# Side-chain swaps in a minibinder against an HTH LysR-type domain-containing protein

The target was an HTH LysR-type domain-containing protein from a Clostridiales bacterium, possibly a single domain of the full protein.

Target sequence: MYTKVRVTLRNDDCEHEGHGFGRGIELLLAGVERHGSLNRAAKEMGMAYSKAWRIIKQAEEEFHIELLSRDGPHGSTLTEEGRVLFGRYVEMLHAAEQGALAVFDKYYKDIR

Starting sequence of the 80-residue minibinder: MSEEEAIKRAEEIAERYKDYKDPEEIKKILREAAKMLREEIRKNGVITPELYSKVAMEGFRMGIYPGVSELAEAVQRRAS

Structure prediction before any mutation:
């Protein structure tokens, strides 16, 4: 038995339904940092490029920031805002996992 | 988890990245991460958010963040 958490960031002032910043964008941004290309990041995840683009743009609109900037015809790099948000997201995720583990250990430590 | 067990886990995870541009550098980074994470648990009982963020961001910049996340989870599960 083990526990696993998901964290999603949402903006309170979003007028329409959005997806926020969660696991999908986390992995896409990691792929962009590695490849310099959203297309390659999406391919690595088995996701259509058009879907990856929409996910990124929806998050940028929701949070009023740029996550990616274009580097020539096919390249992309993370903005500084994108790197900061990614770092904050992973810190939040880890803190949430630690909180869940503390409670999990309270009830299930004998079967770990 | 012993340091040796943590390093072994890091090397297993590094196999995922054998086709990347610099697979030996990635392996080295994951082994160093394993040592740091294991030492943090030995010293403080937990992987602090500050160390996790530092190691995760280094993995992010190398394109191996999913592997670093998995390594940290493995080391944390074996802390007892």
């Amino acid at each position: 038995m083990y526990t696993k958490v998901r964290v999603t960031l949402r903006n309170d002032d979003c007028e329409h339904e959005g997806h926020g910043f969660g696991r999908g964008i986390e992995l896409l941004l990691a792929g962009v940092e590695r490849h310099g290309s959203l297309n390659r990041a999406a391919k690595e995840m088995g996701m259509a490029y058009s879907k990856a683009w929409r996910i990124i743009k929806q998050a940028e609109e929701e949070f009023h920031i740029e996550l990616l900037s274009r580097d020539g015809p096919h390249g992309s790099t993370l903005t500084e805002e994108g790197r900061v948000l990614f770092g904050r997201y992973v810190e939040m995720l880890h803190a949430a996992e630690q909180g869940a583990l503390a409670v999990f250990d309270k009830y299930y430590k004998d079967i770990r | 988890m012993s340091e040796e067990e943590a390093i072994k886990r890091a090397e297993e995870i590094a196999e995922r990245y054998k086709d990347y541009k610099d697979p030996e550098e990635i392996k080295k980074i994951l082994r160093e991460a394993a040592k740091m994470l294991r030492e943090e648990i030995r010293k403080n009982g937990v992987i602090t958010p500050e160390l996790y963020s530092k190691v995760a961001m280094e993995g992010f910049r190398m394109g191996i963040y999913p592997g670093v996340s998995e390594l940290a989870e493995a080391v944390q599960r074996r802390a007892s």

All structures were predicted, and every binding outcome was computed from their interfaces rather than measured.

## Round 1: R16D

The swap R16D, in the binder's first helix, came out ahead of the starting design in the prediction. The starting design had no reliably modelled position on the target, so there were no earlier contacts to compare, and the new aspartate made no lasting contact of its own. Reversing the charge may have acted indirectly, but the contacts offered no explanation. The variant became the parent sequence, the running best on which the next swap was made.

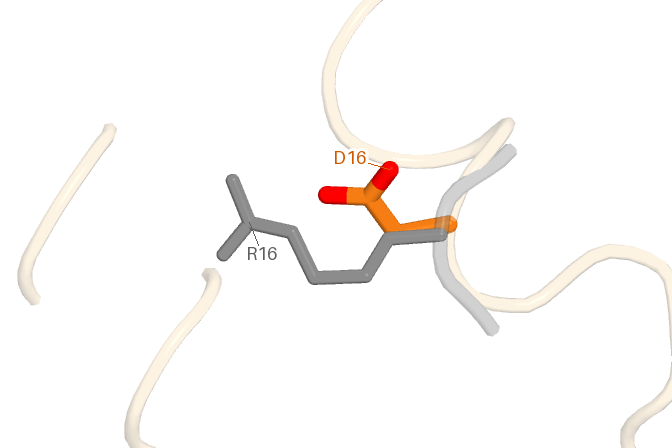
R16D in close-up, with the old side chain in gray and the new one in orange; target residues, blue in these views, are too distant to be drawn here. These views use one predicted model apiece and draw its polar contacts as dashes; the text follows the consensus of the predictions, so the two can differ.

## Round 2: F60W

With F60W in helix 3, the binder was predicted to bind far more weakly. The phenylalanine had rested against target residues L29, A30, E33, L78 and F86, a mostly nonpolar patch. With tryptophan, the complex could no longer be modelled with confidence. Both residues are aromatic, so the likely difficulty was the larger, rigid double ring, which the patch may have been unable to accommodate. The parent sequence kept F60.

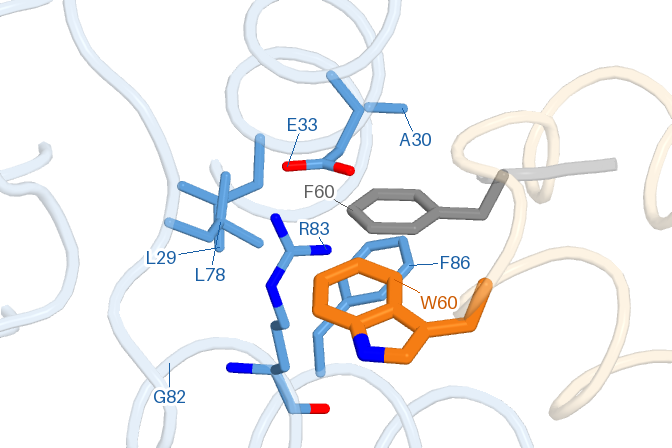
F60W with target residues L29, A30, E33, L78, G82, R83 and F86.

## Round 3: Q76H

Q76H, in helix 4, was expected to hurt binding. The glutamine had hydrogen-bonded to the target's Q98 and lain against its L101, while its backbone formed a hydrogen bond with the target's R112. The histidine variant had no dependable placement. Histidine can also form hydrogen bonds, but its ring holds the polar atoms in a different geometry, and it perhaps could not reproduce the reach of the flexible amide. The swap was discarded.

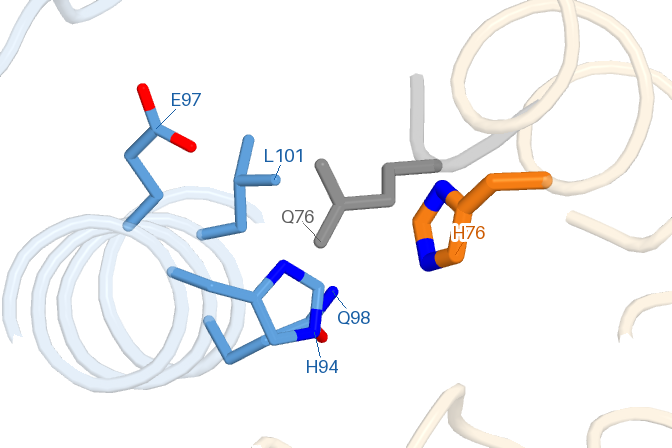
Q76H with target residues H94, E97, Q98 and L101.

## Round 4: A56E

Predicted binding was sharply reduced by A56E in helix 3. The alanine had only grazed the target's V90, and the glutamate variant yielded no trustworthy arrangement of the two chains. A light contact need not mean spare room. Glutamate would have brought both bulk and charge up to a nonpolar valine, with the target's acidic E26 nearby, and either property could have been responsible. A56 was retained.

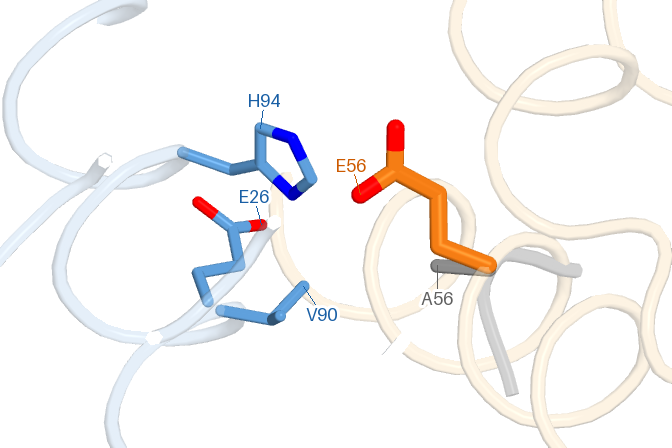
A56E with target residues E26, V90 and H94.

## Round 5: R77I

R77I, in the binder's C-terminal loop, fell behind the parent sequence in the prediction. The arginine had leaned on the target's Y2, although its positive charge lay close to that of the target's K4. Isoleucine preserved the backbone hydrogen bond to target R112 but made no side-chain contact. The like-charge pairing with K4 disappeared, as did another between binder E73 and target E97, yet this relief was evidently insufficient. The shorter, branched side chain probably could not reach the target surface, and it was not adopted.

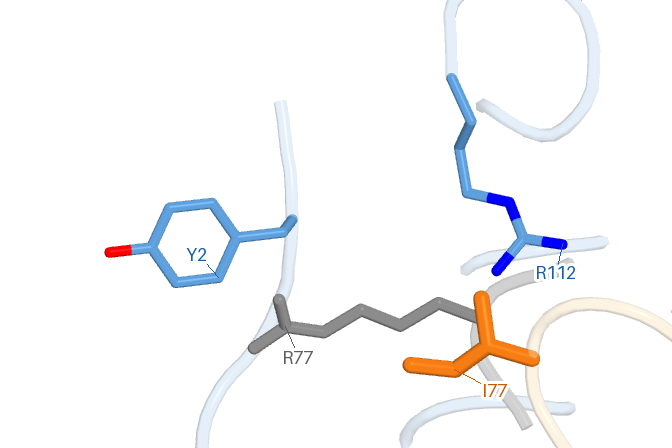
R77I with target residues Y2 and R112.

## Round 6: R77W

R77W left predicted binding essentially unchanged. The tryptophan kept the backbone hydrogen bond to the target's R112 and, in place of the contact with Y2, spread across target residues T3, L101, F104 and R112. Taken with the isoleucine result, this suggested that a long or large side chain was useful here, although the broader packing brought no net gain over arginine. The parent sequence stayed as it was.

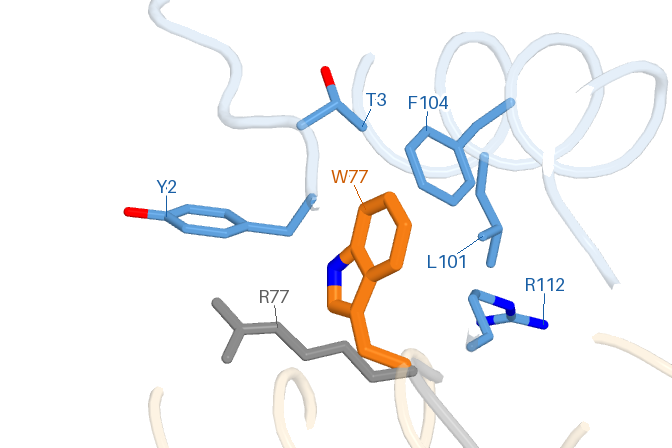
R77W with target residues Y2, T3, L101, F104 and R112.

## Round 7: P66E, E73K and A79S

Together, P66E and E73K in helix 4 and A79S in the terminal loop were predicted to strengthen binding. The proline had made no persistent contact, whereas the glutamate brushed the target's L27, A30 and R34, bringing a negative charge near the arginine. The glutamate at 73 had formed a salt bridge with target K4 but had also sat near the like-charged target E97. Lysine gave up the bridge and touched E97 lightly, now with the opposite charge.

At position 79, serine lost the faint contact that alanine had made with target R112. Elsewhere, binder S53 gained a hydrogen bond to the backbone of target G87. Better charge matching was a plausible reason for the gain, but no single swap could be credited. All three entered the parent sequence.

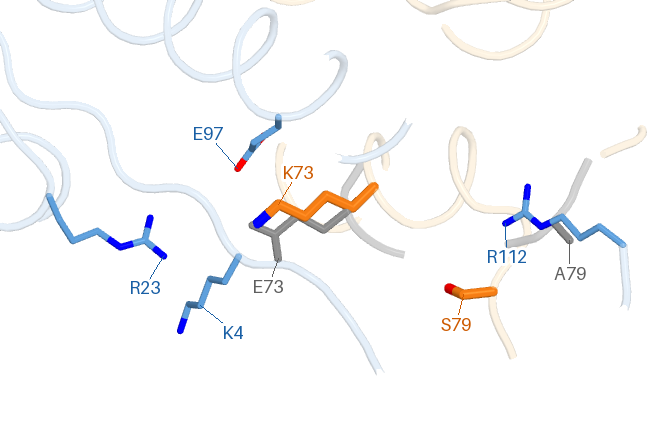
E73K and A79S with target residues K4, R23, E97 and R112.

## Round 8: Y20S and S69A

Combining Y20S, in the loop after helix 1, with S69A in helix 4 made no appreciable difference to predicted binding. The tyrosine had lain against the target's R34, a contact that the much smaller serine did not maintain. Position 69 had no regular partner on the target before or after. Either the tyrosine contact mattered little in this design or the two swaps offset each other. Neither was carried forward.

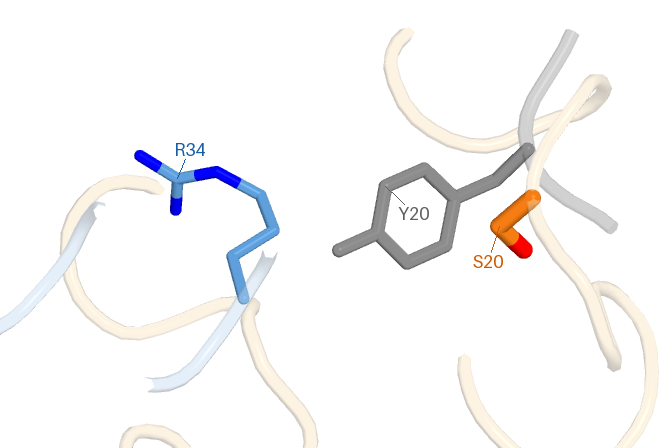
Y20S with target residue R34.

## Round 9: S69A

Predicted binding was unchanged by S69A alone. Neither serine nor alanine engaged the target consistently, so removing the hydroxyl group had little to disturb at the interface. The result also argued against offsetting effects in the previous round, implying that Y20S had been roughly neutral in that setting. S69 remained.

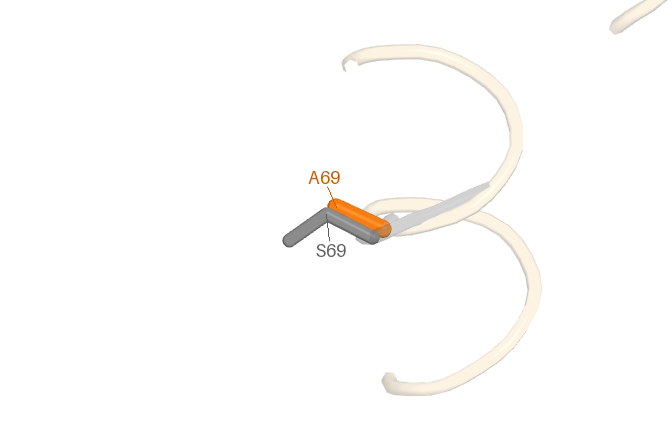
S69A, with no target residue near enough to be drawn.

## Round 10: M57S

The helix 3 swap M57S was predicted to weaken binding greatly. The methionine had covered the target's F86 and G87, where the absence of a glycine side chain allows a close approach to the helix. With serine, no reliable complex emerged. In this parent sequence, losing a long nonpolar side chain beside binder F60 may have left the interface poorly filled. The swap was set aside.

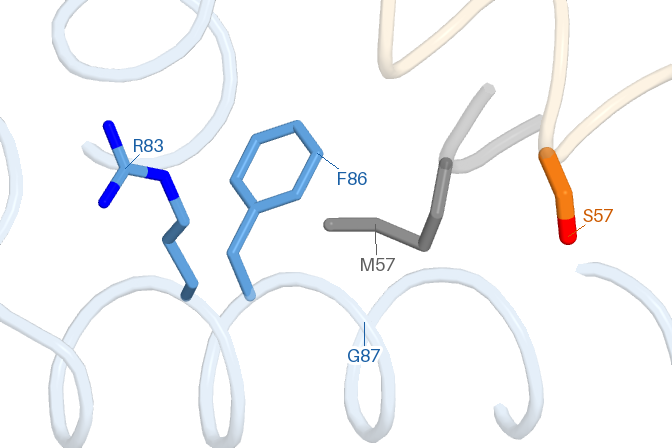
M57S with target residues R83, F86 and G87.

## Round 11: F60D

F60D came out far behind in the prediction. The ring that had contacted target L29, A30, E33, L78 and F86 was replaced by a short carboxylate, and the binder's position became uncertain. Aspartate would have left much of the nonpolar patch uncovered while placing a negative charge near the target's E33. Along with the tryptophan result, this pointed to a need for a nonpolar side chain of limited size. F60 was again kept.

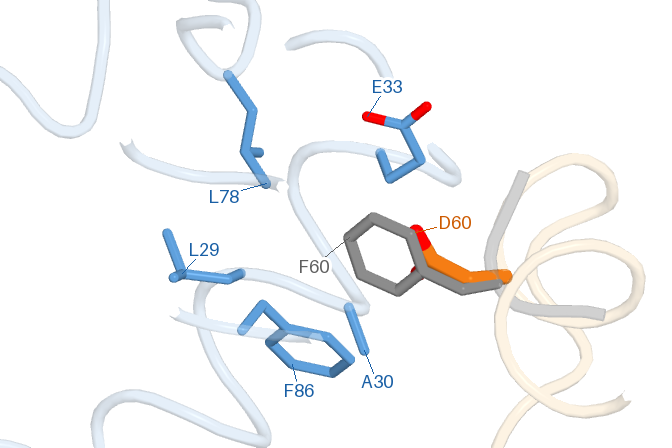
F60D, laid onto the earlier design's pose, with target residues L29, A30, E33, L78 and F86.

## Round 12: M57S and F60M

When M57S and F60M were made together, the binder was predicted to bind more tightly than the parent sequence. Methionine at 60 met the same target residues as phenylalanine had: L29, A30, E33, L78 and F86. Serine at 57 kept only a slight contact with target G87 and none with F86.

M57S alone had been very damaging in the same parent sequence, so F60M more than compensated in the prediction. The flexible methionine may have let helix 3 settle against the target in a way that the rigid ring did not, making bulk at 57 dispensable. F60M was never tried alone, however, so whether the serine contributed or was merely tolerated remained unknown. The pair was carried forward.

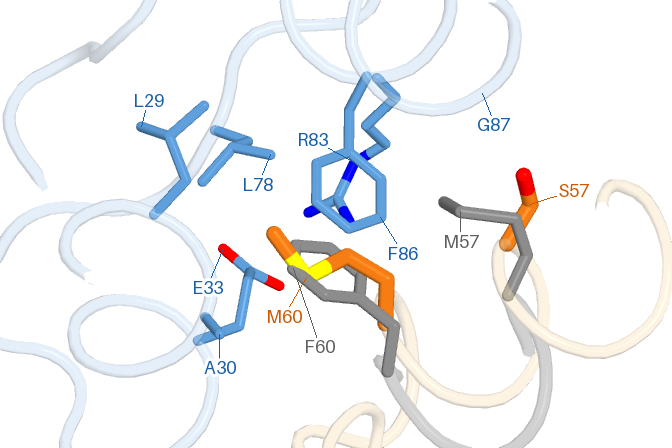
F60M and M57S with target residues L29, A30, E33, L78, R83, F86 and G87.

## Round 13: I26V

Predicted binding was improved by I26V in helix 2. Neither residue made sustained contact with the target, but binder Y17, in helix 1, now lay against the target's R34. Removing one carbon may have adjusted the packing between the binder's own helices and so repositioned Y17, although the contacts did not establish this. V26 joined the parent sequence.

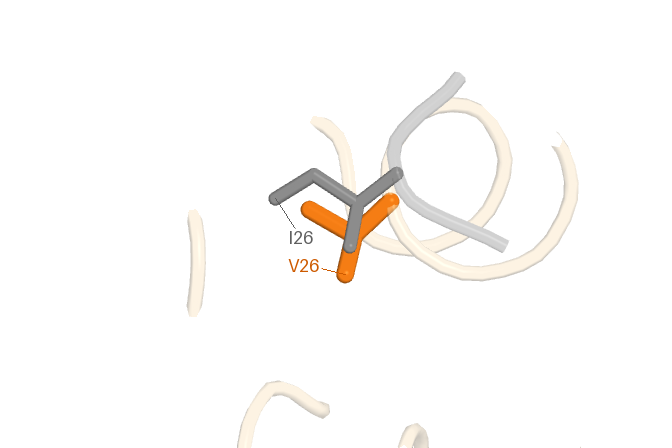
I26V, with no target residue close enough to appear.

## Round 14: Y20S

Applied alone to the current parent sequence, Y20S was predicted to weaken binding. The tyrosine had been in only marginal contact with the target's R34, and serine lost even that. The same swap had seemed neutral in round 8, when the contact was firmer, so the contacts did not account for the difference. The value of the ring apparently depended on the rest of the binder. Y20 was retained.

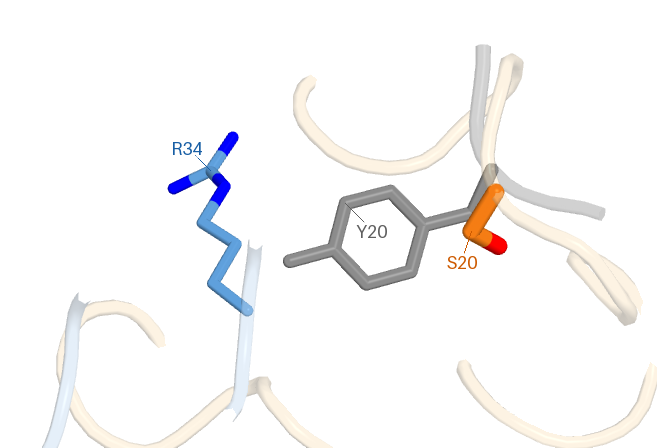
Y20S with target residue R34.

## Round 15: T48S

T48S, in the loop before helix 3, came out behind in the prediction. Threonine and serine both just touched the target's H94, leaving no change in contacts to explain the loss. Threonine's extra methyl group may have helped to shape the loop as it entered the helix. The parent sequence kept T48.

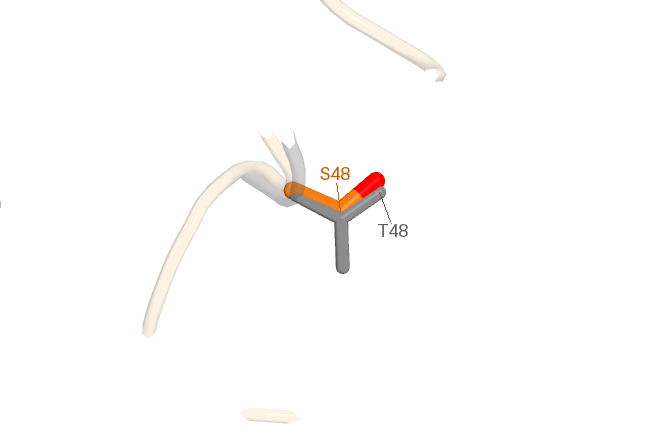
T48S, with no target residue within drawing distance.

## Round 16: Y20F

With Y20F, predicted binding stayed about level. Phenylalanine lay more fully against the target's R34 than tyrosine had, as an aromatic face can along an arginine side chain. Set beside round 14, this suggested that the ring mattered more than the hydroxyl group in this parent sequence. The swap offered no advantage and was not taken up.

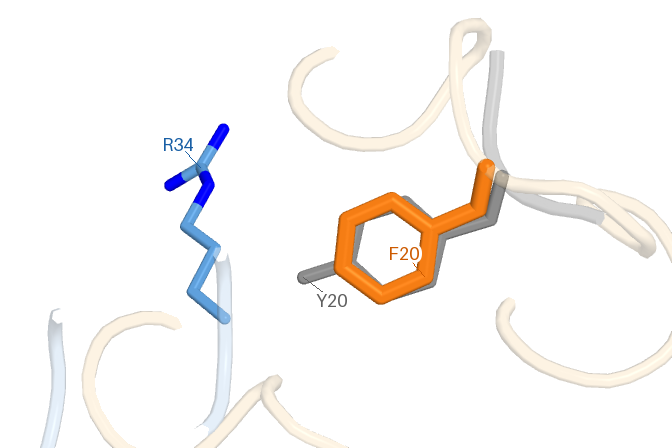
Y20F with target residue R34.

## Round 17: S79A

S79A, which restored the original residue in the terminal loop, was expected to help binding. Neither side chain had a stable contact with the target, and the changes appeared elsewhere. Binder Y20 came to rest on target H35, while binder K21 lay against target R34 and hydrogen-bonded to the backbone of target E33. How the swap produced these gains was unclear. It did suggest that A79S had not driven the improvement in round 7, although the surrounding sequence had since changed. The swap was kept.

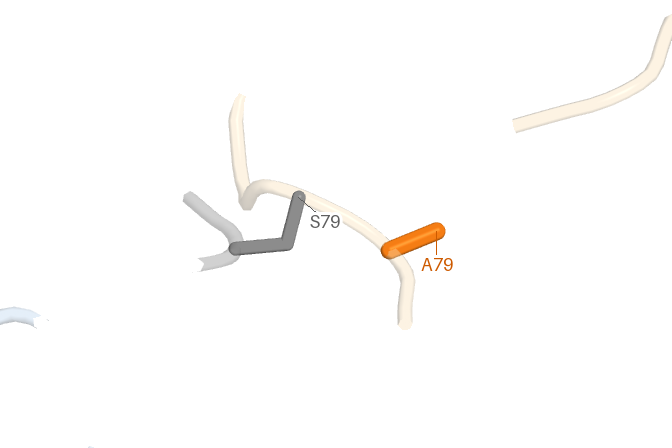
S79A, with the old binder laid onto the new pose and no target residue near enough to be drawn.

## The resulting design

The best design overall was that of round 17, which differed from the start by R16D, I26V, M57S, F60M, P66E and E73K. It came out far ahead of the starting design in the prediction, and its interface was modelled with confidence.

Final sequence: MSEEEAIKRAEEIAEDYKDYKDPEEVKKILREAAKMLREEIRKNGVITPELYSKVASEGMRMGIYEGVSELAKAVQRRAS

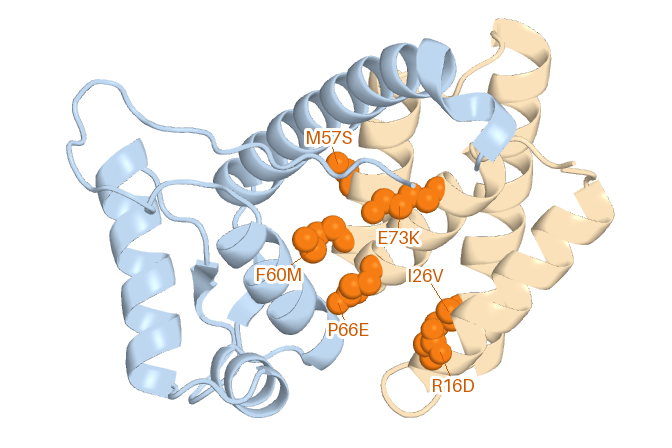
The whole final complex, with the target in pale blue, the binder in pale orange and the side chains that differ from the start as orange spheres.

## What the predictions favored on this target

The predictions favored a nonpolar side chain of moderate size at binder position 60, against target L29, A30, E33, L78 and F86. Methionine there with serine at 57 did best, whereas phenylalanine appeared to need the larger methionine at 57. Binder Y65 extended this region, contacting target F86 and V90 and hydrogen-bonding to target E26.

Around target R34, the favored arrangement combined aromatic packing with an opposite charge. Binder Y17, Y20 and K21 lay against the arginine, and binder E66 formed a salt bridge with it. At position 20, either tyrosine or phenylalanine served.

Along the target helix running from F86 to Q98, the backbone of binder I47 hydrogen-bonded to H94 and Q98, binder P49 and Y52 rested on H94, and the small polar binder S53 hydrogen-bonded to the backbone of G87. Binder R61 formed a salt bridge with target E80. Like charges persisted between binder R61 and target R83, and between binder E50 and target E91, but neither binder position was varied.

The predictions most strongly disfavored tryptophan or aspartate at binder position 60, glutamate in place of alanine at 56, and serine at 57 while F60 remained. They also preferred threonine to serine at 48. In an earlier parent sequence, glutamine was favored over histidine at 76, and arginine or tryptophan over isoleucine at 77, although neither position was among the main contacts of the final interface. Finally, they favored D16, V26 and A79, none of which had a lasting contact when introduced, so positions away from the target surface also deserved attention.